The starting design is a nanobody that, as modelled, lies against a largely helical face of its target, a MoaD/ThiS family protein from Actinomycetes.

Target sequence: MADPHSISVRYFAAAADVSGCRSEVVAISPDNTLAELVAVLVGRYGPEMERVLSVSAFLVGDELTRDVSRASGSAVDILPPFAGG

Starting nanobody: EVQLVESGGGQVETGGSLRLSCQASGSLSGLHVVAWFRQRPGKEREFVATILISKGRATYGSSVKGRFTISRDNAKSTVYLQMNSLKPEDTAVYYCYALRGLPSSWGQGTQVTVSS

The two are predicted to dock like this:
């Protein structure tokens, strides 16, 4: 799984609730965009995940972003608003 | 709002092939990702394949990798799913999906039935 065709995803708060896990490996390249990651996650977990992602930020390395056109990198944290938004 | 029209579904024997088409309203260049999902009987909708429009890069679900190919024709604003070596477990409604922004857009689905 440590190859150029997979990334690690960690889920926080509502994202963890919807996915049912704290982390997983997703079969996309670190050069793939967050948009590609969003498509995979929405397909896997359905409209609840789409709703969570629409209000989430993505931590890629040290950068917090909502710009889905950016590369995902090898590890992405999904950070929806915590308690009270 | 992107409209998506799927076609190419039908019935085919095990080992056969089908090619699905998804025509998008307007140019594909306005989209980040086009993808195919499917819903098998009694199962939740699952990821099949994506294509990143800017680069043509494809990704695949593990159950279809090596058998299915996603591609695009920018001139026709169309994304294809070539399905080879079909198995009964590939029987499902297949949905086209497009991401320009959230919420994303979905097609109405096309039925694929693989008979033994």

Every structure here, and every gain or loss in binding, is a computational estimate rather than a measurement. Residues are numbered sequentially along each chain, not by an antibody scheme.

The nanobody covers the target helix running from A35 to G43 with V33 of CDR1, Y97 and L99 of CDR3, and the framework residues F37, F47 and W106. On one flank, CDR2 meets the target's D31, N32, T33 and E36. On the other, the binder's L102 and S104 reach a second helix around E50, while its H32 rests on the target's loop residue V68. Each variant is built on the best design so far, the incumbent, and compared with it.

T50V changes a CDR2 threonine that only grazes the target's A39. The mutation appears beneficial to predicted binding and is carried forward. Valine now sits against A39. It has nearly the shape of threonine, with a methyl replacing the hydroxyl, which probably makes it a better neighbor for a nonpolar alanine.

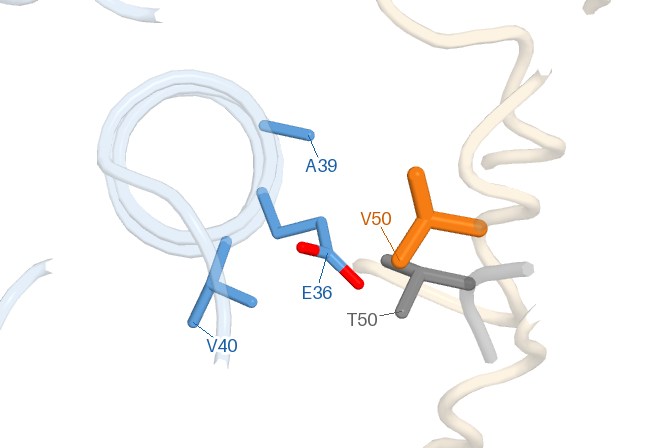
T50V beside the target's E36, A39 and V40, with the old side chain in gray, the new one in orange and target residues in blue. Dashes in these pictures mark polar contacts in a single prediction; a bond that most other predictions lack is treated as absent in the text.

Y97G removes the CDR3 ring that lies on the target's A39. Here's my read on the prediction: probably a large loss in affinity, so the incumbent stays. The variant cannot be placed reliably on the target. Glycine likely leaves a hole in the middle of the interface and may also loosen the base of CDR3.

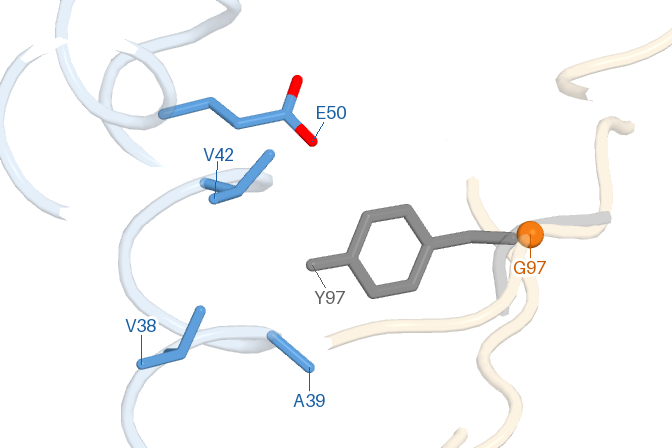
Y97G laid onto the earlier design's pose, with the target's V38, A39, V42 and E50.

L52Y/S104V alters both flanks: the binder's L52 touches the target's T33 and E36, and its S104 hydrogen-bonds to E50. When you put this pair into the binder, predicted affinity falls sharply, and neither mutation is kept. No trustworthy pose emerges. Tyrosine may crowd CDR2, and valine has no hydroxyl to offer E50, but the two effects cannot be separated.

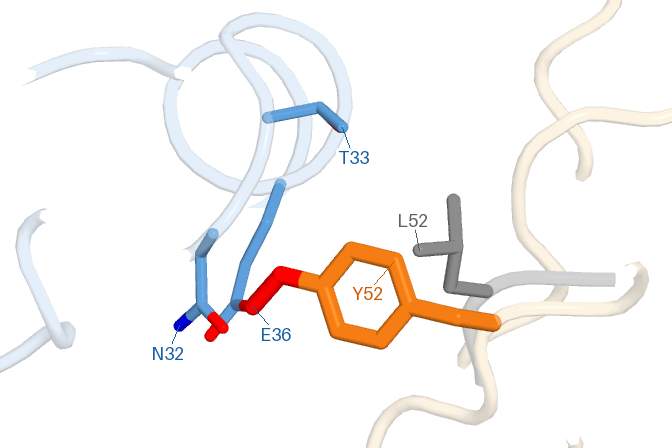
L52Y near the target's N32, T33 and E36.

T59F replaces a CDR2 threonine in light contact with the target's N32 and E36. The resulting complex is predicted to be much looser than the incumbent's, and the variant is dropped. Its placement is uncertain, so I can only infer that a large nonpolar ring suits this polar spot poorly.

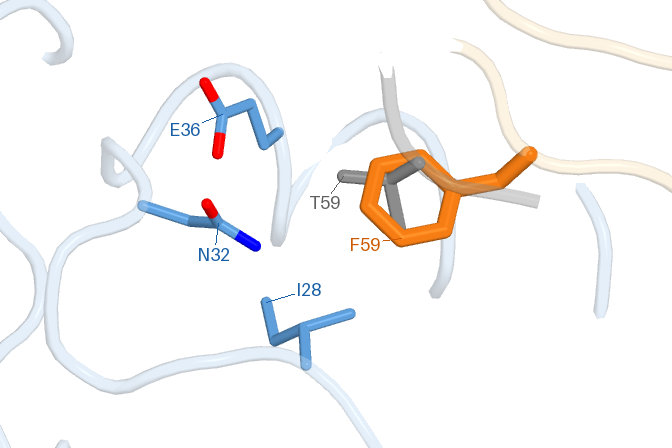
T59F with the target's I28, N32 and E36.

R57N shortens a CDR2 arginine that forms a salt bridge with the target's E36, hydrogen-bonds to the backbone of D31 and leans on N32. Compared with the incumbent, it produces far looser computed binding and is discarded. The model finds no convincing arrangement. Asparagine is polar but lacks arginine's reach and charge, both of which probably matter here.

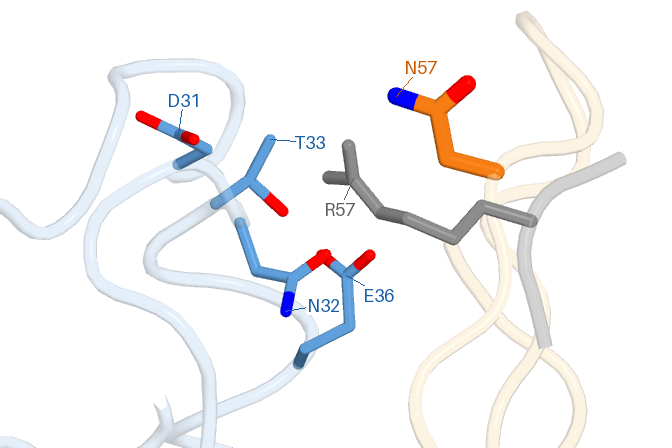
R57N and the target's D31, N32, T33 and E36.

Y97W enlarges the binder's ring over the target's A39. It appears beneficial to modelled binding and joins T50V in the incumbent. Tryptophan covers both V38 and A39 and hydrogen-bonds to E50. Elsewhere, the binder's F47 gains contact with A39, while its H32 slips off A35 and its R57 off N32. The indole likely suits this site because it offers a broad face to one helix and an NH donor to the other.

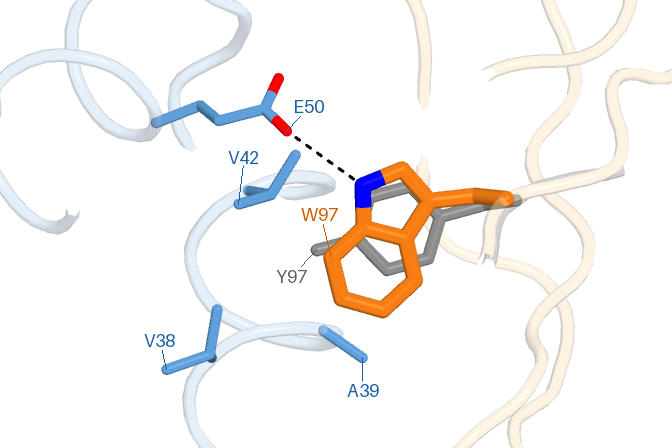
Y97W among the target's V38, A39, V42 and E50.

L99D/S104G changes the CDR3 leucine resting on the target's A35 and V38, along with the serine bonded to E50. The prediction reads as a large loss in affinity, and the pair is set aside. Aspartate merely skims A35 and V68, while glycine bonds to E50 through its backbone. The binder's W97 shifts from V38 toward E50, and L102 picks up V38. A charge on a nonpolar patch is a plausible cause, though the missing hydroxyl may contribute.

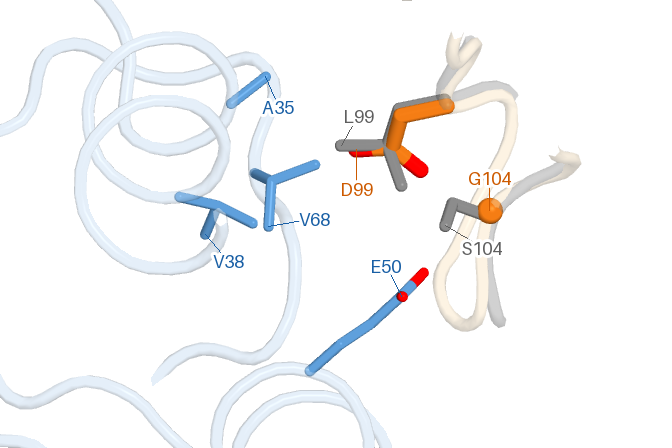
L99D/S104G with the target's A35, V38, E50 and V68.

L52P/S104K swaps the binder's leucine on the target's T33 and E36 and, again, its serine at E50. With both in place, expected affinity falls steeply, leaving the incumbent unchanged. There is no dependable pose to inspect. Lysine might seem a natural partner for glutamate, but it could be too long here, or proline could distort CDR2.

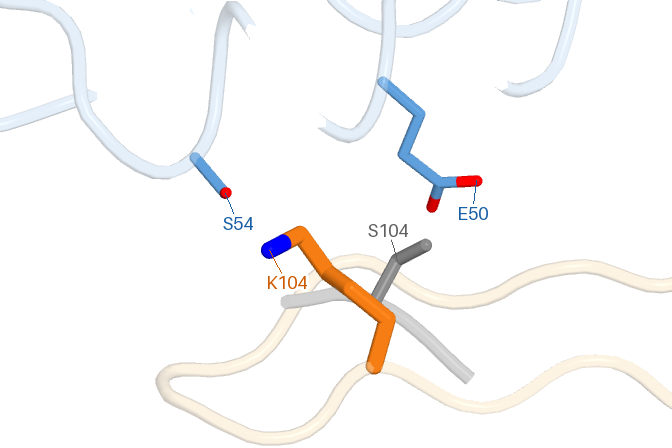
S104K laid onto the earlier design's pose, near the target's E50 and S54.

T59I/W97Q replaces the binder's threonine at the fringe of the target's I28, N32 and E36, plus the tryptophan spanning V38, A39 and E50. This complex is likely far looser than the incumbent's, and the variant goes no further. The prediction settles on no clear orientation. Glutamine can donate a hydrogen bond but lacks the ring's broad surface; isoleucine could be at fault as well.

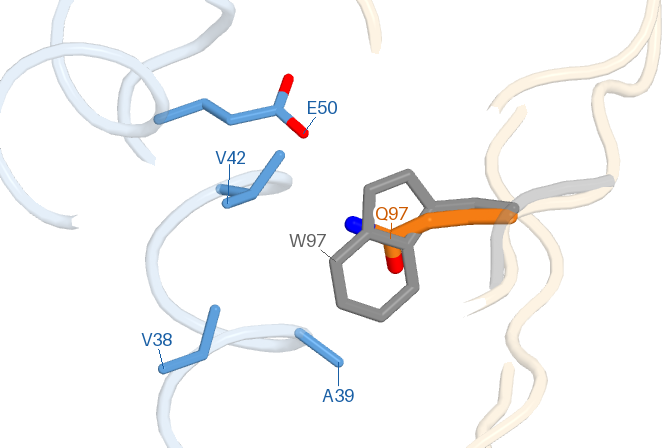
W97Q laid onto the earlier design's pose, with the target's V38, A39, V42 and E50.

L52N puts a small amide where the binder's leucine meets the target's T33 and E36. Against the incumbent, it produces tighter predicted binding and is adopted. Asparagine gives up T33 but stays against E36 and hydrogen-bonds to it, and the binder's H32 regains A35. A polar group is probably more comfortable than leucine beside a carboxylate.

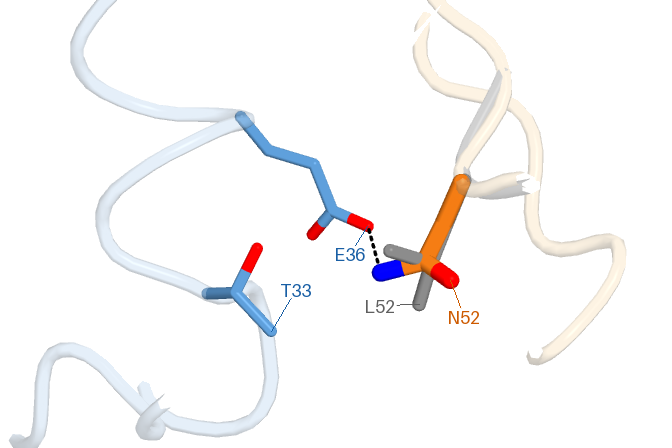
L52N next to the target's T33 and E36.

R57Q/L99V changes the arginine tied to the target's D31 and E36 and the leucine on A35 and V38. The pair appears strongly detrimental to modelled binding and is not retained. Glutamine just reaches E36, and valine has only a glancing contact with V68. The binder's N52 also loses its packing against E36, and W106 leaves V42. Both replacements seem too short for their old jobs, and either could explain the loss.

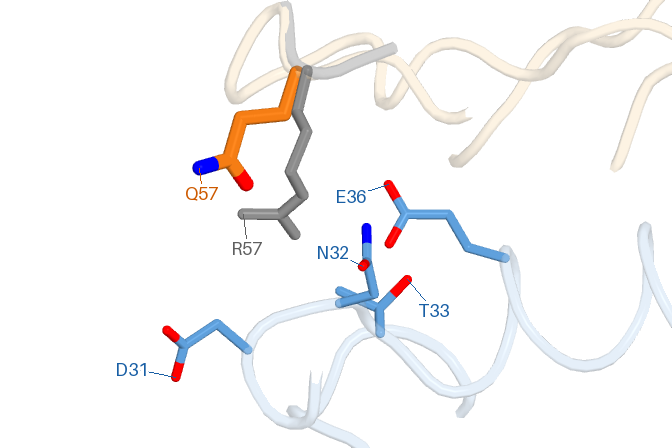
R57Q with the target's D31, N32, T33 and E36.

L99K gives a long, positive side chain to the CDR3 position that covers the target's A35 and V38. My read is a probable large drop in predicted affinity, so leucine remains. Lysine lies against V68 instead. The binder's H32 comes away from A35, and V33 and N52 lose their packing against E36. With this single mutation, the case against charge on this nonpolar patch is clearer than it was with aspartate.

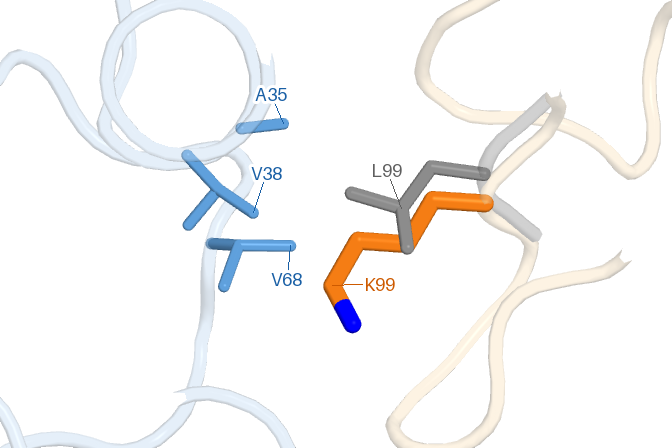
L99K near the target's A35, V38 and V68.

S104I replaces the binder's hydroxyl partner for the target's E50 with a branched hydrocarbon. When you make this change, computed affinity falls a long way, and the incumbent stands. Isoleucine touches E50 without bonding to it. The binder's W97 loses its own hydrogen bond to E50, and H32 loses A35. The glutamate probably needs donors around it, and covering it with a greasy group is a poor substitute.

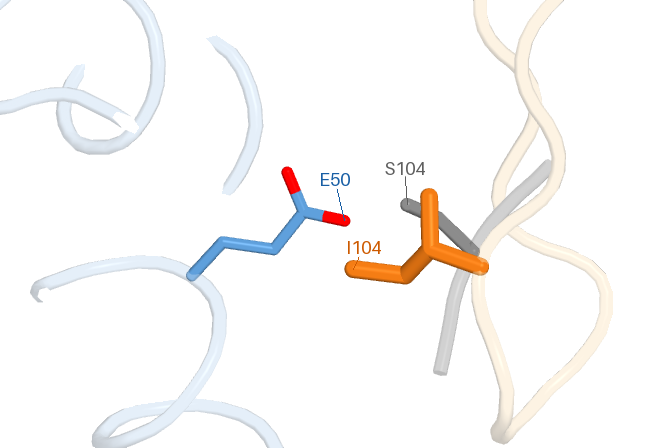
S104I beside the target's E50.

T59A trims a CDR2 threonine that, in the current incumbent, hydrogen-bonds to the target's N32. The complex is predicted to be much looser, so threonine is kept. Alanine hardly reaches N32. The binder's R57 picks up a hydrogen bond to N32 and S104 adds a backbone bond to E50, but W97 loses its bond there. Since phenylalanine also fared badly, this position seems to need threonine's modest size and hydroxyl together.

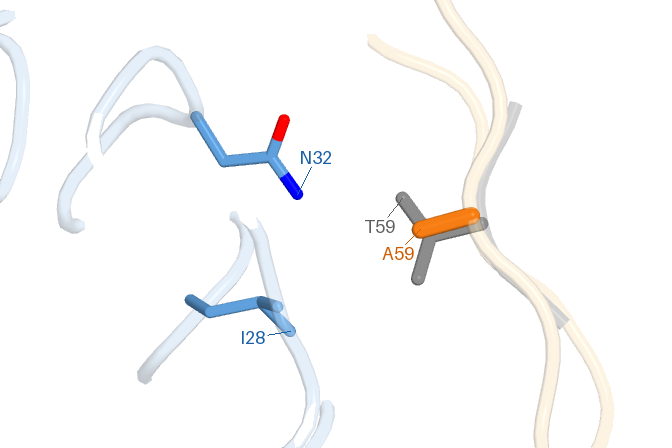
T59A with the target's I28 and N32.

H32F changes the CDR1 histidine that lies against the target's A35, V68 and S69. Relative to the incumbent, it produces looser predicted binding and is left behind. Phenylalanine keeps V68 and S69 but loses A35. The slightly larger ring may fit less well between the helix and the loop.

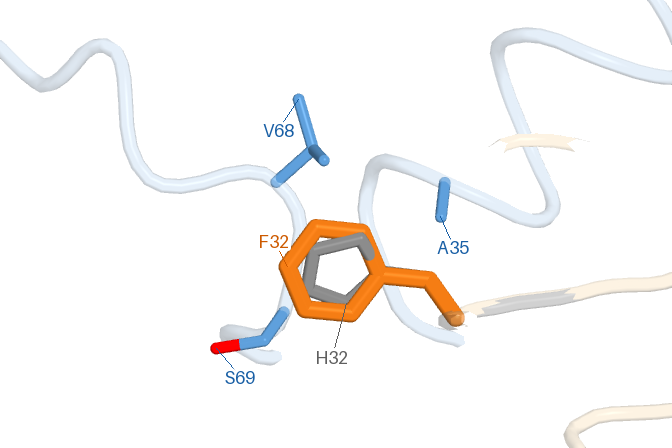
H32F among the target's A35, V68 and S69.

H32D/L99M replaces that same histidine, together with the binder's leucine on the target's A35 and V38. The pair appears beneficial to computed binding and becomes part of the incumbent. Aspartate makes only faint contact with A35, V68 and S69. Methionine keeps A35 and V38 and adds V68, while the binder's L102 gains F58, R66 and V68. A smaller residue at 32 may make room for a flexible nonpolar one at 99, but neither is tested alone, so the credit belongs to the pair.

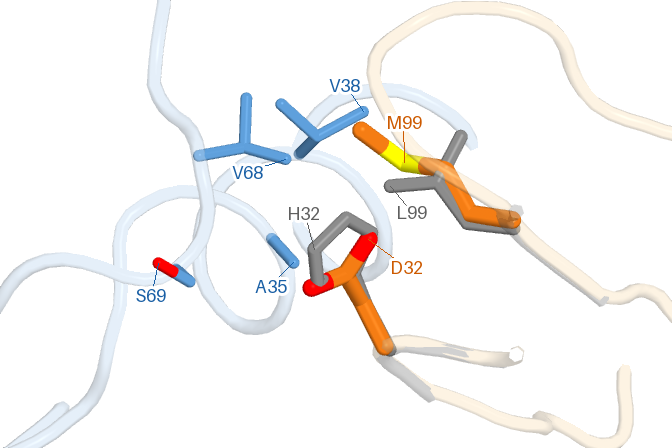
H32D/L99M with the target's A35, V38, V68 and S69.

D32Y puts a ring where the binder's aspartate brushes the target's A35, V68 and S69. I read the prediction as a large loss in affinity, and aspartate stays. Tyrosine presses on V68 and S69, and the binder's N52 recovers a hydrogen bond to E36 that had lapsed, yet L102 loses F58, R66 and V68. As with phenylalanine, bulk at 32 seems costly, here perhaps because it keeps CDR3 from settling against the target.

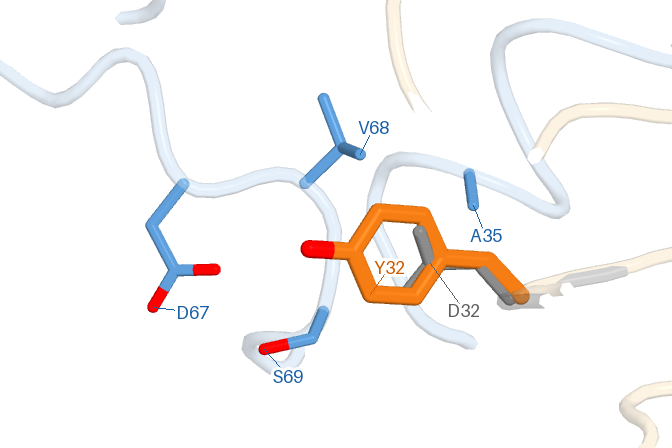
D32Y near the target's A35, D67, V68 and S69.

R57Y exchanges the binder's arginine, still linked to the target's E36 and D31 backbone, for an aromatic residue. With it in the binder, predicted affinity falls heavily, and the variant is not kept. Tyrosine only skirts D31, N32 and E36, and the binder's L102 loses R66. Every replacement tried at 57 is neutral and none is seen to keep arginine's bonds, which suggests that bulk or polarity cannot stand in for a long, positive side chain.

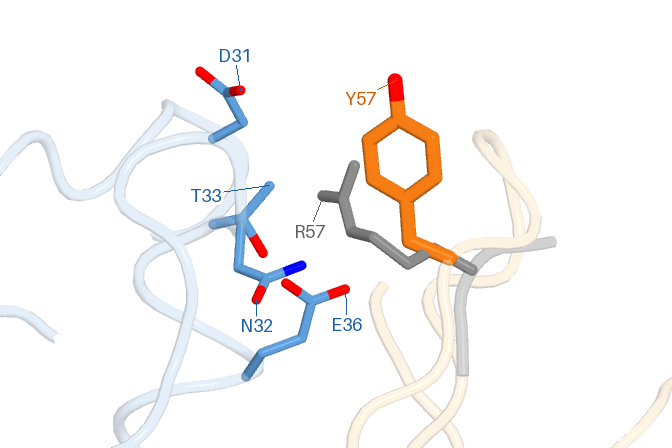
R57Y and the target's D31, N32, T33 and E36.

The best design overall carries H32D/T50V/L52N/Y97W/L99M. It is predicted to bind far better than the start, and its interface is modelled with confidence.

Final nanobody: EVQLVESGGGQVETGGSLRLSCQASGSLSGLDVVAWFRQRPGKEREFVAVINISKGRATYGSSVKGRFTISRDNAKSTVYLQMNSLKPEDTAVYYCWAMRGLPSSWGQGTQVTVSS

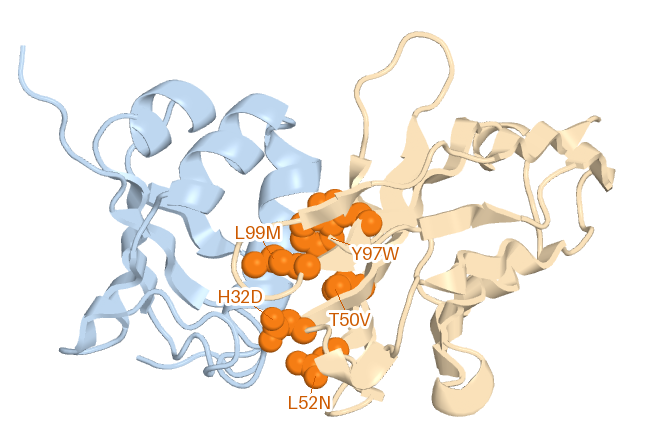
The whole final complex, with the target in pale blue, the binder in pale orange and the side chains that differ from the start as orange spheres.

The predictions favor a binder that gives this target a nonpolar center with well-placed polar groups on either side. Over the target's A35, V38 and A39, they favor valine at binder position 50, tryptophan at 97 and an uncharged, fairly long side chain at 99, where methionine does best in company with D32. The binder's V33, F37, F47 and W106 complete the cover of that helix, and L102 reaches S54, F58, R66 and V68, though these positions are never varied.

On one flank, the target's D31, N32 and E36 are best met by the binder's long, positive R57, the hydroxyl of T59 and a small polar residue such as N52. On the other, the target's E50 is best served by hydrogen-bond donors, supplied by S104, W97 and W106. The predictions argue against removing the ring at binder position 97, putting charge at 99, making 59 or 104 nonpolar, neutralizing 57 and placing a large aromatic ring at 32.